# Designing a minibinder for a Leucobacter helix-turn-helix protein

The target is a helix-turn-helix protein from Leucobacter.

Target sequence: MEDSALRKQFGAALRQYRADERITQEELARRLSLTPRYTAGLERSEHNISLDTIDGMAEKLGLVFRLVARARSSASNIEPRPDAPTAQASK

Starting binder: QLNEDDFAFDEIIIELVPKSEFDPNAPSISKEDFLLFLRKGKPIIDELAEDLVVETYYSSKYDSFFFTSEEEYELVKEIIKELKALQ

A model of the two together, with the target as the first chain:
């Protein structure tokens, strides 16, 4: 995962929420019980925030934090467990 | 504290979605354990030679990630068990 992706995705999610609700950043700050300055920083992904903080903010907006993780196998071969160091010594 | 810079997964997407999509009765894994999976799980997934997609909802109230699929939950739980055995 590229650096700061979580913070960038949260900033984008807040901007999308504000656009969907057709509210100002000041009104978003009011809904989050935050200052406009801090809220602006959240939308610009300037703050290192925890999952608990993100979830608390989502809760205030009537939302939940959804996370999807994808892993594509980079190996096409099954790892040879029988060839562990002990197995190698056995021949 | 979440540190997204340490995640080894190919893609992690977050969204803020309506609370009605969250089911607190779904199977869950603690935040600590799920973050271990996100940081360290990739090599075990590579050993299985199969792709994995995991969809979850996080709740700070329960300090846990909640799964939408029993199959995904059981697989991630087994991967975490293996990761802890390697510690």
């Amino acid at each position: 995962m590229e650096d700061s992706a979580l913070r960038k995705q949260f900033g984008a999610a807040l901007r999308q929420y504000r656009a969907d609700e057709r509210i100002t950043q000041e009104e978003l700050a009011r809904r989050l019980s935050l200052t406009p300055r801090y809220t602006a920083g959240l939308e610009r992904s300037e703050h290192n925030i925890s999952l608990d903080t993100i979830d608390g903010m989502a809760e205030k907006l009537g939302l939940v934090f959804r996370l999807v993780a994808r892993a594509r196998s980079s190996a096409s071969n099954i790892e040879p467990r029988p060839d562990a160091p002990t197995a190698q010594a056995s021949k | 504290q979440l540190n997204e810079d340490d995640f080894a997964f190919d893609e992690i997407i977050i969204e803020l979605v309506p609370k009605s999509e969250f089911d607190p009765n779904a199977p869950s894994i603690s935040k600590e354990d799920f973050l271990l999976f996100l940081r360290k799980g990739k090599p075990i997934i590579d050993e299985l030679a199969e792709d994995l997609v995991v969809e979850t909802y996080y709740s700070s109230k329960y300090d846990s990630f909640f799964f939408t699929s029993e199959e995904e939950y059981e697989l991630v739980k087994e991967i975490i068990k293996e990761l802890k055995a390697l510690q």

Every structure here, and every gain or loss in binding, is computed rather than measured.

## The binder's strands and their flanks

The starting binder serves as the parent sequence until a variant improves on it. The first variant changes aspartate 46 to lysine and glutamate 50 to aspartate. Asp46 hydrogen-bonds to target Ser74, while Glu50 only grazes target Ser73. The pair is predicted to be tolerated but brings no gain. Lys46 bonds to target Ser74 through its backbone, suggesting that the acidic side chain is dispensable.

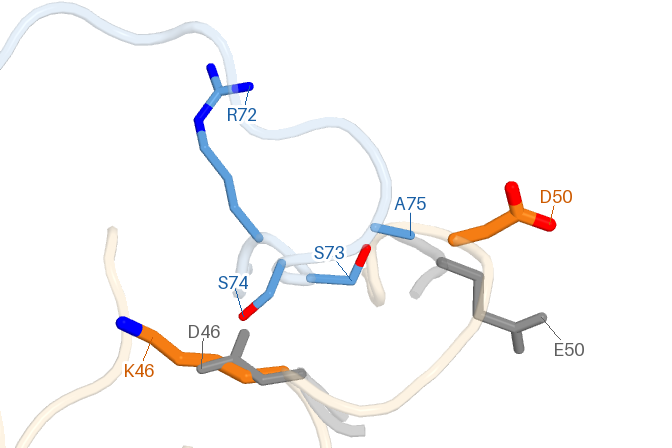
Aspartate 46 to lysine and glutamate 50 to aspartate near target Arg72 to Ala75, with old side chains gray, new ones orange and target residues blue. Dashes in these pictures mark polar contacts in a single prediction; a bond that most other predictions lack is treated as absent in the text.

Aspartate 46 to proline is next combined with threonine 56 to isoleucine. Thr56, like Asp46, makes hydrogen bonds, in its case to the backbone of target Leu67. Predicted affinity is about unchanged, so the parent sequence stays. Pro46 has no steady contact, but Ile56 keeps the backbone pairing and rests against target Leu67, which may compensate.

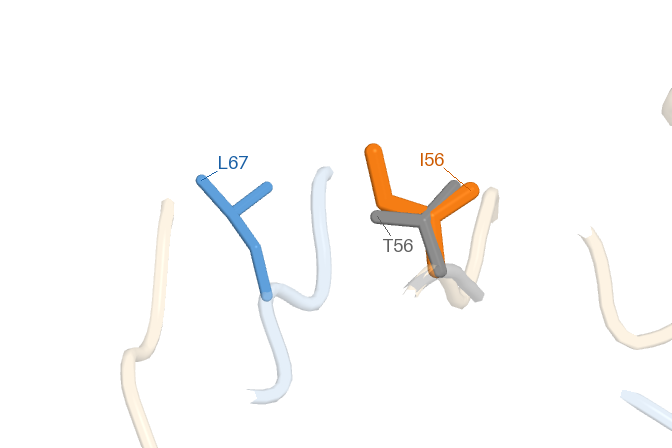
Threonine 56 to isoleucine beside target Leu67, with the old binder overlaid on the new pose.

Another variant changes glutamate 11 to isoleucine and isoleucine 14 to arginine. Glu11 forms a backbone bond and a salt bridge with target Arg70, and Ile14 nestles among target Leu6, Gln9, Phe10, Phe65 and Leu67. This is a poorer predicted binder. Ile11 trades Arg70 for target Leu67 and Ala69, while Arg14 loses target Phe10 and Leu67. Both the broken salt bridge and a charge in a nonpolar patch could be costly.

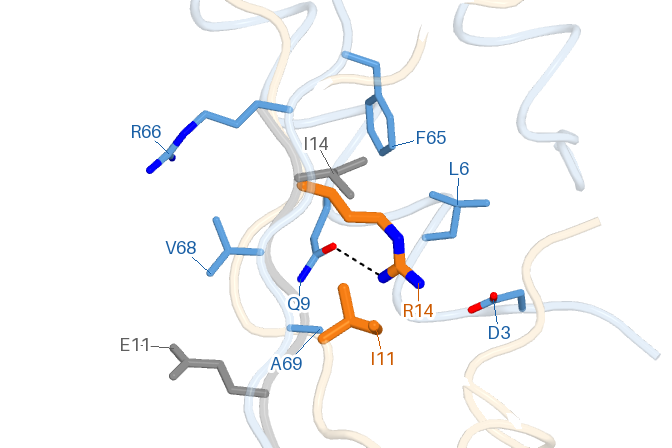
Glutamate 11 to isoleucine and isoleucine 14 to arginine near target Leu6, Gln9, Phe65 and Ala69.

## Around target Leu6, Asp52 and Asp55

Aspartate 5 to asparagine accompanies serine 60 to glutamine. Asp5 skims target Asp3 and Ser4, whereas Ser60 lies against target Asp52 and Asp55 and hydrogen-bonds to the latter. The substitutions are expected to enhance affinity, and this variant becomes the parent sequence. Gln60 keeps those contacts and adds a hydrogen bond to the backbone of target Asp52. Its longer reach may help, as may the charge removed by Asn5, which sits near target Glu2.

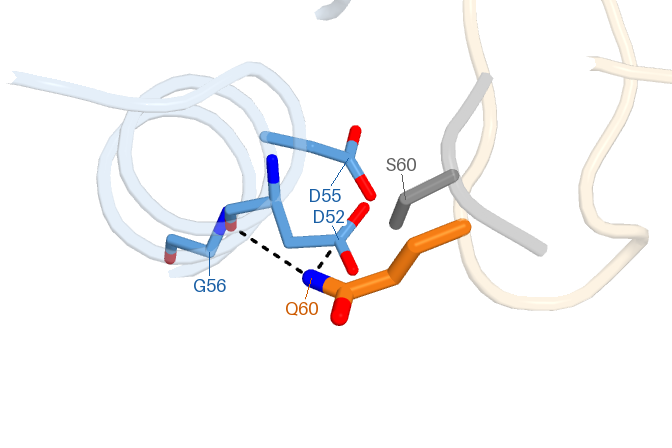
Serine 60 to glutamine beside target Asp52, Asp55 and Gly56.

The next substitutions are glutamate 4 to tryptophan, valine 54 to isoleucine and glutamine 60 to asparagine. Glu4 touches target Ala5, Val54 pairs with the backbone of target Ala69, and Gln60 bridges target Asp52 and Asp55. The variant underperforms in silico. Trp4 adds contact with target Leu6 and Leu67, and Ile54 keeps its pairing. Asn60, perhaps too short, loses its side-chain hydrogen bonds to both target aspartates.

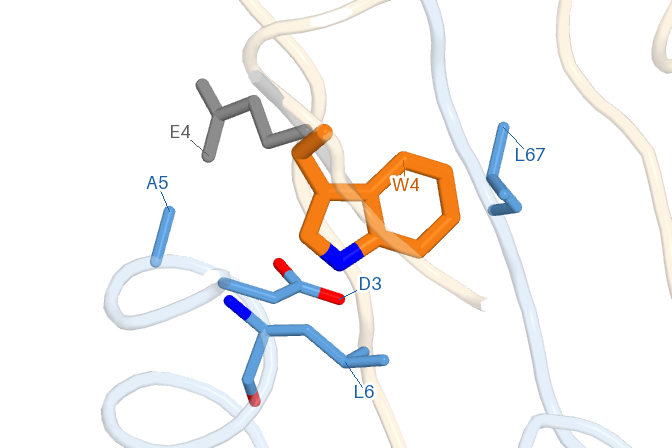
Glutamate 4 to tryptophan near target Ala5, Leu6 and Leu67.

Phenylalanine 7 to isoleucine is tested with glutamate 50 to aspartate. Phe7 has no steady partner, and Glu50 brushes target Ser73. Affinity is expected to stay much the same, and neither is kept. Ile7 meets target Met1 while Asp50 remains peripheral, apparently too little to matter.

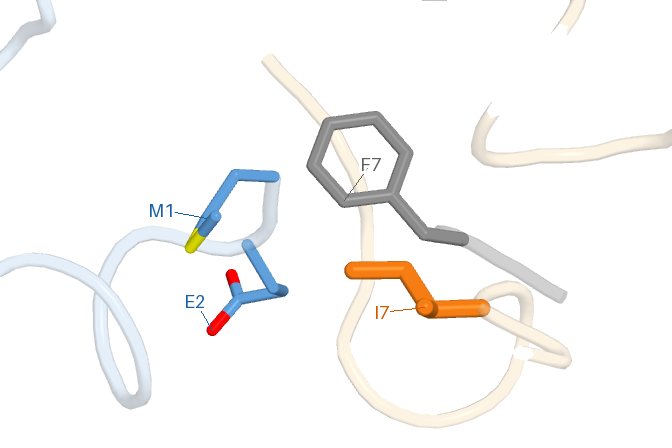
Phenylalanine 7 to isoleucine near target Met1 and Glu2.

Isoleucine 14 to valine comes with lysine 19 to leucine. Ile14 now contacts target Leu6, Gln9 and Phe65, and Lys19 lies along target Gly62 and Leu63. The result is expected to be a weaker binder. Val14 keeps its backbone bond to target Gln9 but no longer presses against it, and Leu19 makes only a backbone bond to target Gly62. Looser packing at either site could be responsible.

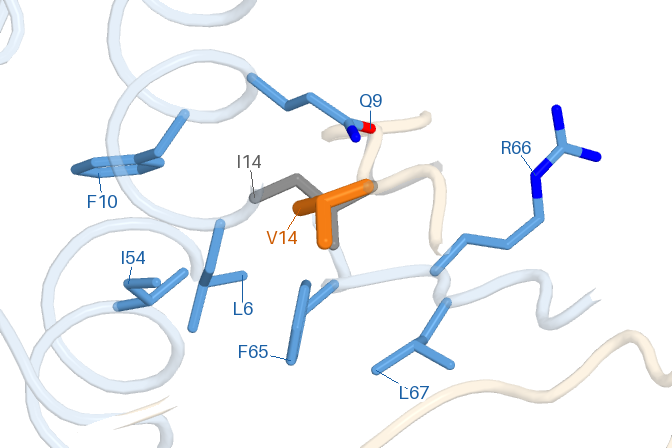
Isoleucine 14 to valine among target Leu6, Gln9, Phe10 and Phe65.

A further variant changes valine 53 to glutamate, threonine 56 to valine and glutamine 60 to serine. Val53 leans on target Arg70, Thr56 bonds to target Leu67, and Gln60 to target Asp52 and Asp55. Together these are expected to reduce affinity. Glu53 gains a salt bridge with target Arg70, but Val56 gives up threonine's side-chain hydrogen bond and Ser60 loses the bond to target Asp52. The latter fits a preference for glutamine without proving it.

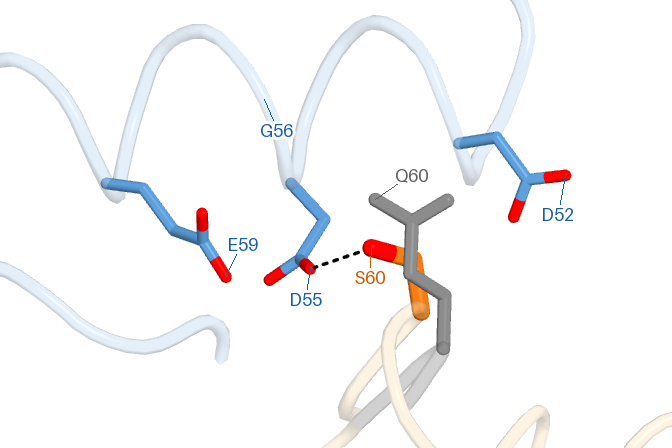
Glutamine 60 to serine beside target Asp52 and Asp55.

Leucine 16 to alanine is paired with tyrosine 58 to arginine. Leu16 contacts target Phe10, Ala13 and Leu63. Tyr58 covers target Leu51, Asp55 and Phe65 and hydrogen-bonds to target Asp52. The pair is predicted to be severely damaging. Ala16 loses target Phe10 and Ala13, and Arg58 forms a salt bridge with target Asp55 but leaves Leu51 and Asp52. The ion pair probably cannot replace so much nonpolar contact.

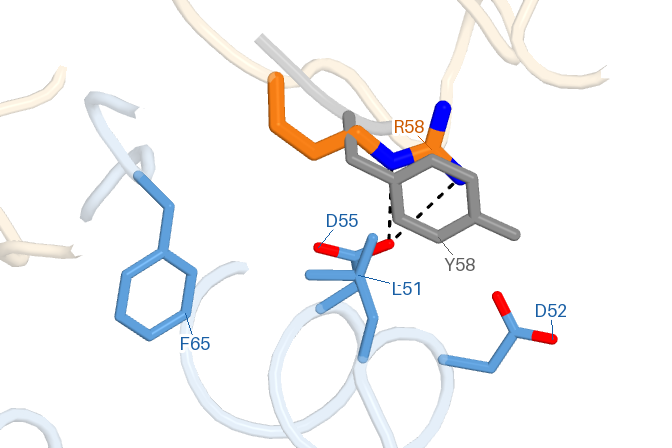
Tyrosine 58 to arginine near target Leu51, Asp52, Asp55 and Phe65.

## Along the target's strand and the loop beyond

Valine 17 to alanine, alanine 49 to valine and glutamate 50 to aspartate are made together. Val17 pairs with the backbone of target Val64 and touches target Arg66, while Ala49 and Glu50 hover near target Ser73. This variant outperforms the parent sequence in silico and replaces it. Ala17 keeps its contacts and Val49 stays marginal. Asp50 now bonds to the backbone of target Ser73, touches Ser76 and forms a salt bridge with Arg81. It did none of this in earlier variants, so any benefit probably depends on its companions.

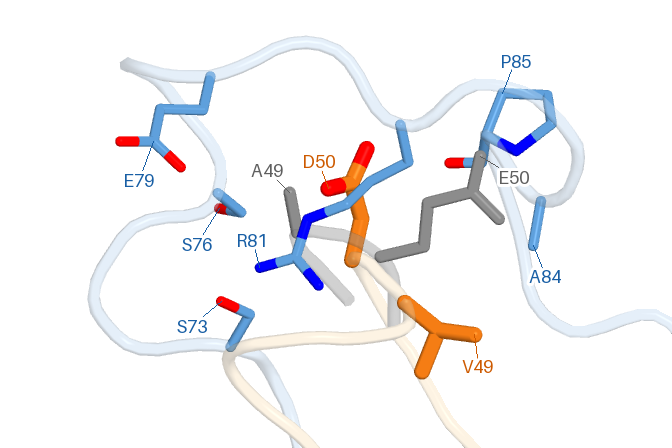
Alanine 49 to valine and glutamate 50 to aspartate near target Ser73, Ser76 and Arg81, with the old binder overlaid.

Next come leucine 2 to isoleucine, aspartate 46 to asparagine and threonine 56 to glutamate. Leu2 grazes target Leu6, Asp46 now only skirts target Arg72 to Ser74, and Thr56 bonds to target Leu67. The design is a poorer predicted binder. Ile2 has no steady contact, and Asn46 stays peripheral. Glu56 keeps the backbone pairing but loses the side-chain bond and sets a charge against nonpolar target Leu67, a plausible penalty.

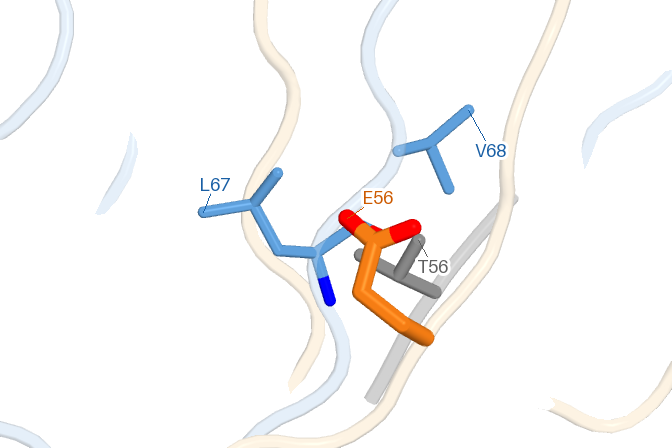
Threonine 56 to glutamate beside target Leu67 and Val68.

Phenylalanine 7 to isoleucine returns, now with aspartate 10 to methionine. Phe7 still lacks a partner, while Asp10 bonds to the backbones of target Arg70 and Arg72. The combination is predicted to be advantageous and becomes the parent sequence. Met10 lies across target Ala69, Arg70 and Ala71, taking over from binder Phe9, and Ile7 makes no steady contact. Methionine's flexible, nonpolar chain may suit this stretch, although it is never tested alone.

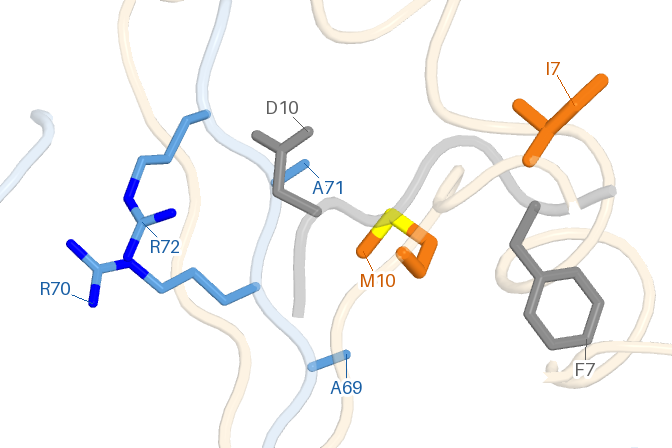
Aspartate 10 to methionine and phenylalanine 7 to isoleucine, shown with target Ala69 to Arg72.

## The binder's helices and neighboring strands

Leucine 35 to phenylalanine is joined by leucine 75 to histidine. Leu35 touches target Met1 and Leu51, whereas Leu75, in the second helix, has no steady target contact. A much weaker binder is expected. Phe35 retains only target Leu51, and His75 stays off the interface. These small changes explain little, so the binder's own fold may be disturbed.

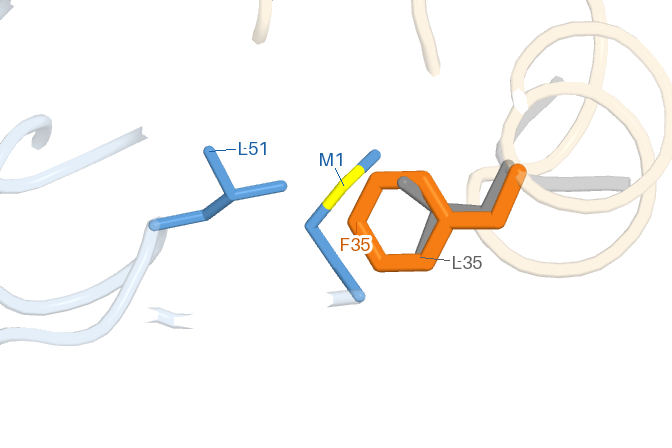
Leucine 35 to phenylalanine near target Met1 and Leu51.

Another variant changes phenylalanine 34 to histidine and leucine 52 to tyrosine. Phe34 lightly touches target Leu67, and Leu52 pairs with the backbone of target Ala71. It underperforms badly in silico. The binder shifts, and Tyr52 settles against target Arg70 and Ala71 as binder Met10 loses them. The larger ring may crowd out methionine, and polar His34 may weaken the binder's core.

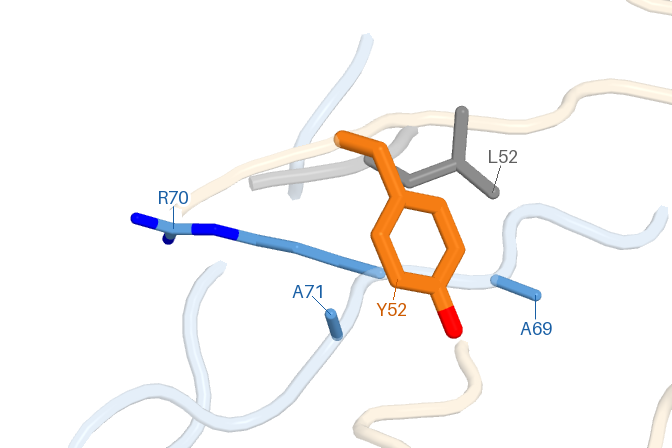
Leucine 52 to tyrosine beside target Ala69 to Ala71, with the old binder overlaid.

Glutamate 4 to asparagine, glutamate 21 to arginine and lysine 31 to leucine follow. Glu4 now lacks a steady contact, and Glu21 grazes target Arg66. Lys31 rests on target Leu51 and forms a salt bridge with target Asp52. The set is expected to reduce affinity sharply. Asn4 just reaches target Glu2 to Ser4, Arg21 puts positive charge near target Arg66, and Leu31 loses the salt bridge and most contact with target Leu51. Poorer charge matching is a likely cause.

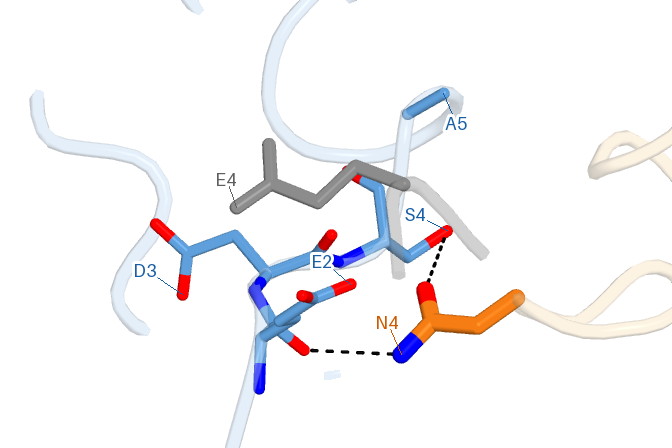
Glutamate 4 to asparagine near target Glu2 to Ala5, with the old binder overlaid.

Valine 54 to glutamate is combined with phenylalanine 65 to tryptophan. Val54 pairs with target Ala69, and binder Phe65 contacts target Leu51 and Leu67. This is a far poorer predicted binder. No reliable binding arrangement emerges, so new contacts cannot be assigned. Added charge in the strand or an oversized ring could each disrupt the fit.

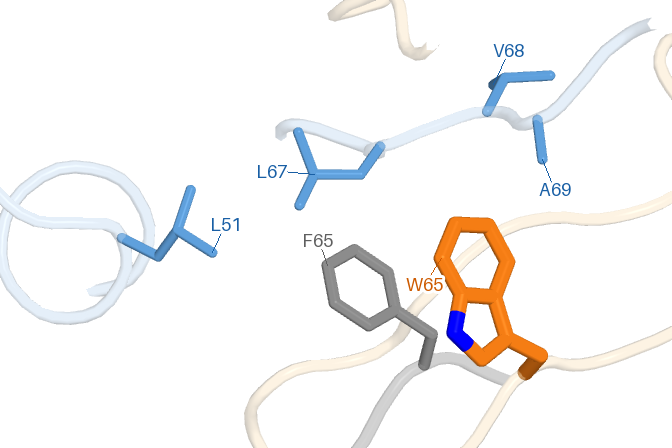
Phenylalanine 65 to tryptophan, shown with target Leu51 and Leu67 to Ala69.

Phenylalanine 34 to leucine is made with leucine 38 to phenylalanine. Phe34 brushes target Leu67, and Leu38 touches target Met1. The swap is predicted to be highly damaging. Neither new residue holds a target contact, the binder moves, and its Ile14 loses the backbone bond to target Gln9. These helix residues may support the shape of the binding face.

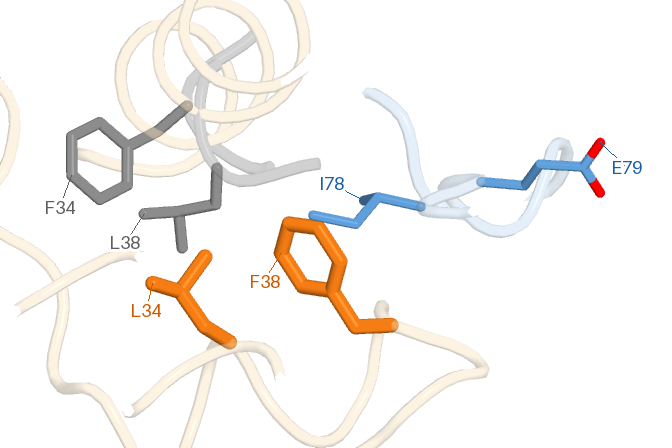
Phenylalanine 34 to leucine and leucine 38 to phenylalanine, shown with target Ile78 and Glu79 and the old binder overlaid.

## What the target wants from a binder

The best design carries Asn5, Ile7, Met10, Ala17, Val49, Asp50 and Gln60. It is expected to be a far stronger binder than the starting design, and its interface is modelled with confidence.

Final binder: QLNENDIAFMEIIIELAPKSEFDPNAPSISKEDFLLFLRKGKPIIDELVDDLVVETYYSQKYDSFFFTSEEEYELVKEIIKELKALQ

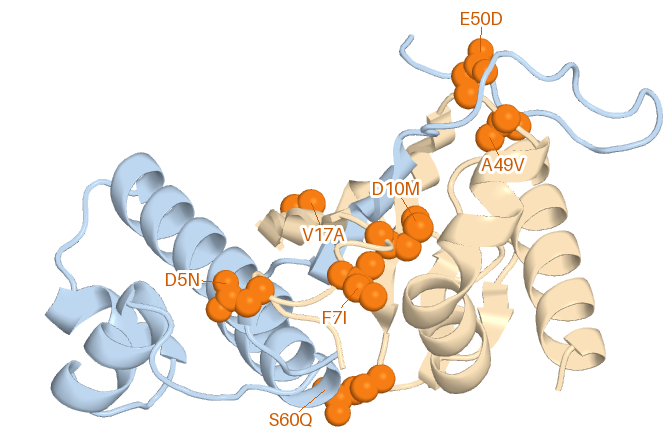
The final complex, with the target pale blue, the binder pale orange and substituted side chains as orange spheres.

The predictions favor a binder that pairs a strand with each side of target Val64 to Arg72, using its residues 11 to 17 and 52 to 58. Around this frame they favor sizeable nonpolar side chains: binder Ile14 against target Leu6 and Phe65, Leu16 against target Phe10, Met10 over target Ala69 to Ala71, and Tyr58 and Phe65 against target Leu51. Polar groups complete the fit, with binder Gln60 reaching target Asp52 and Asp55, Lys31 meeting target Asp52, and Glu15 and Glu55 meeting target Arg66. Binder position 46 appears permissive.

Since substitutions were always made in groups, individual preferences remain inferences. The predictions argue against charge at binder positions 14, 54, 56 and 58, shorter side chains at 14, 16 and 60, and positive charge near target Arg66. They also disfavor replacing binder Phe34 or putting larger rings at 35, 38, 52 and 65.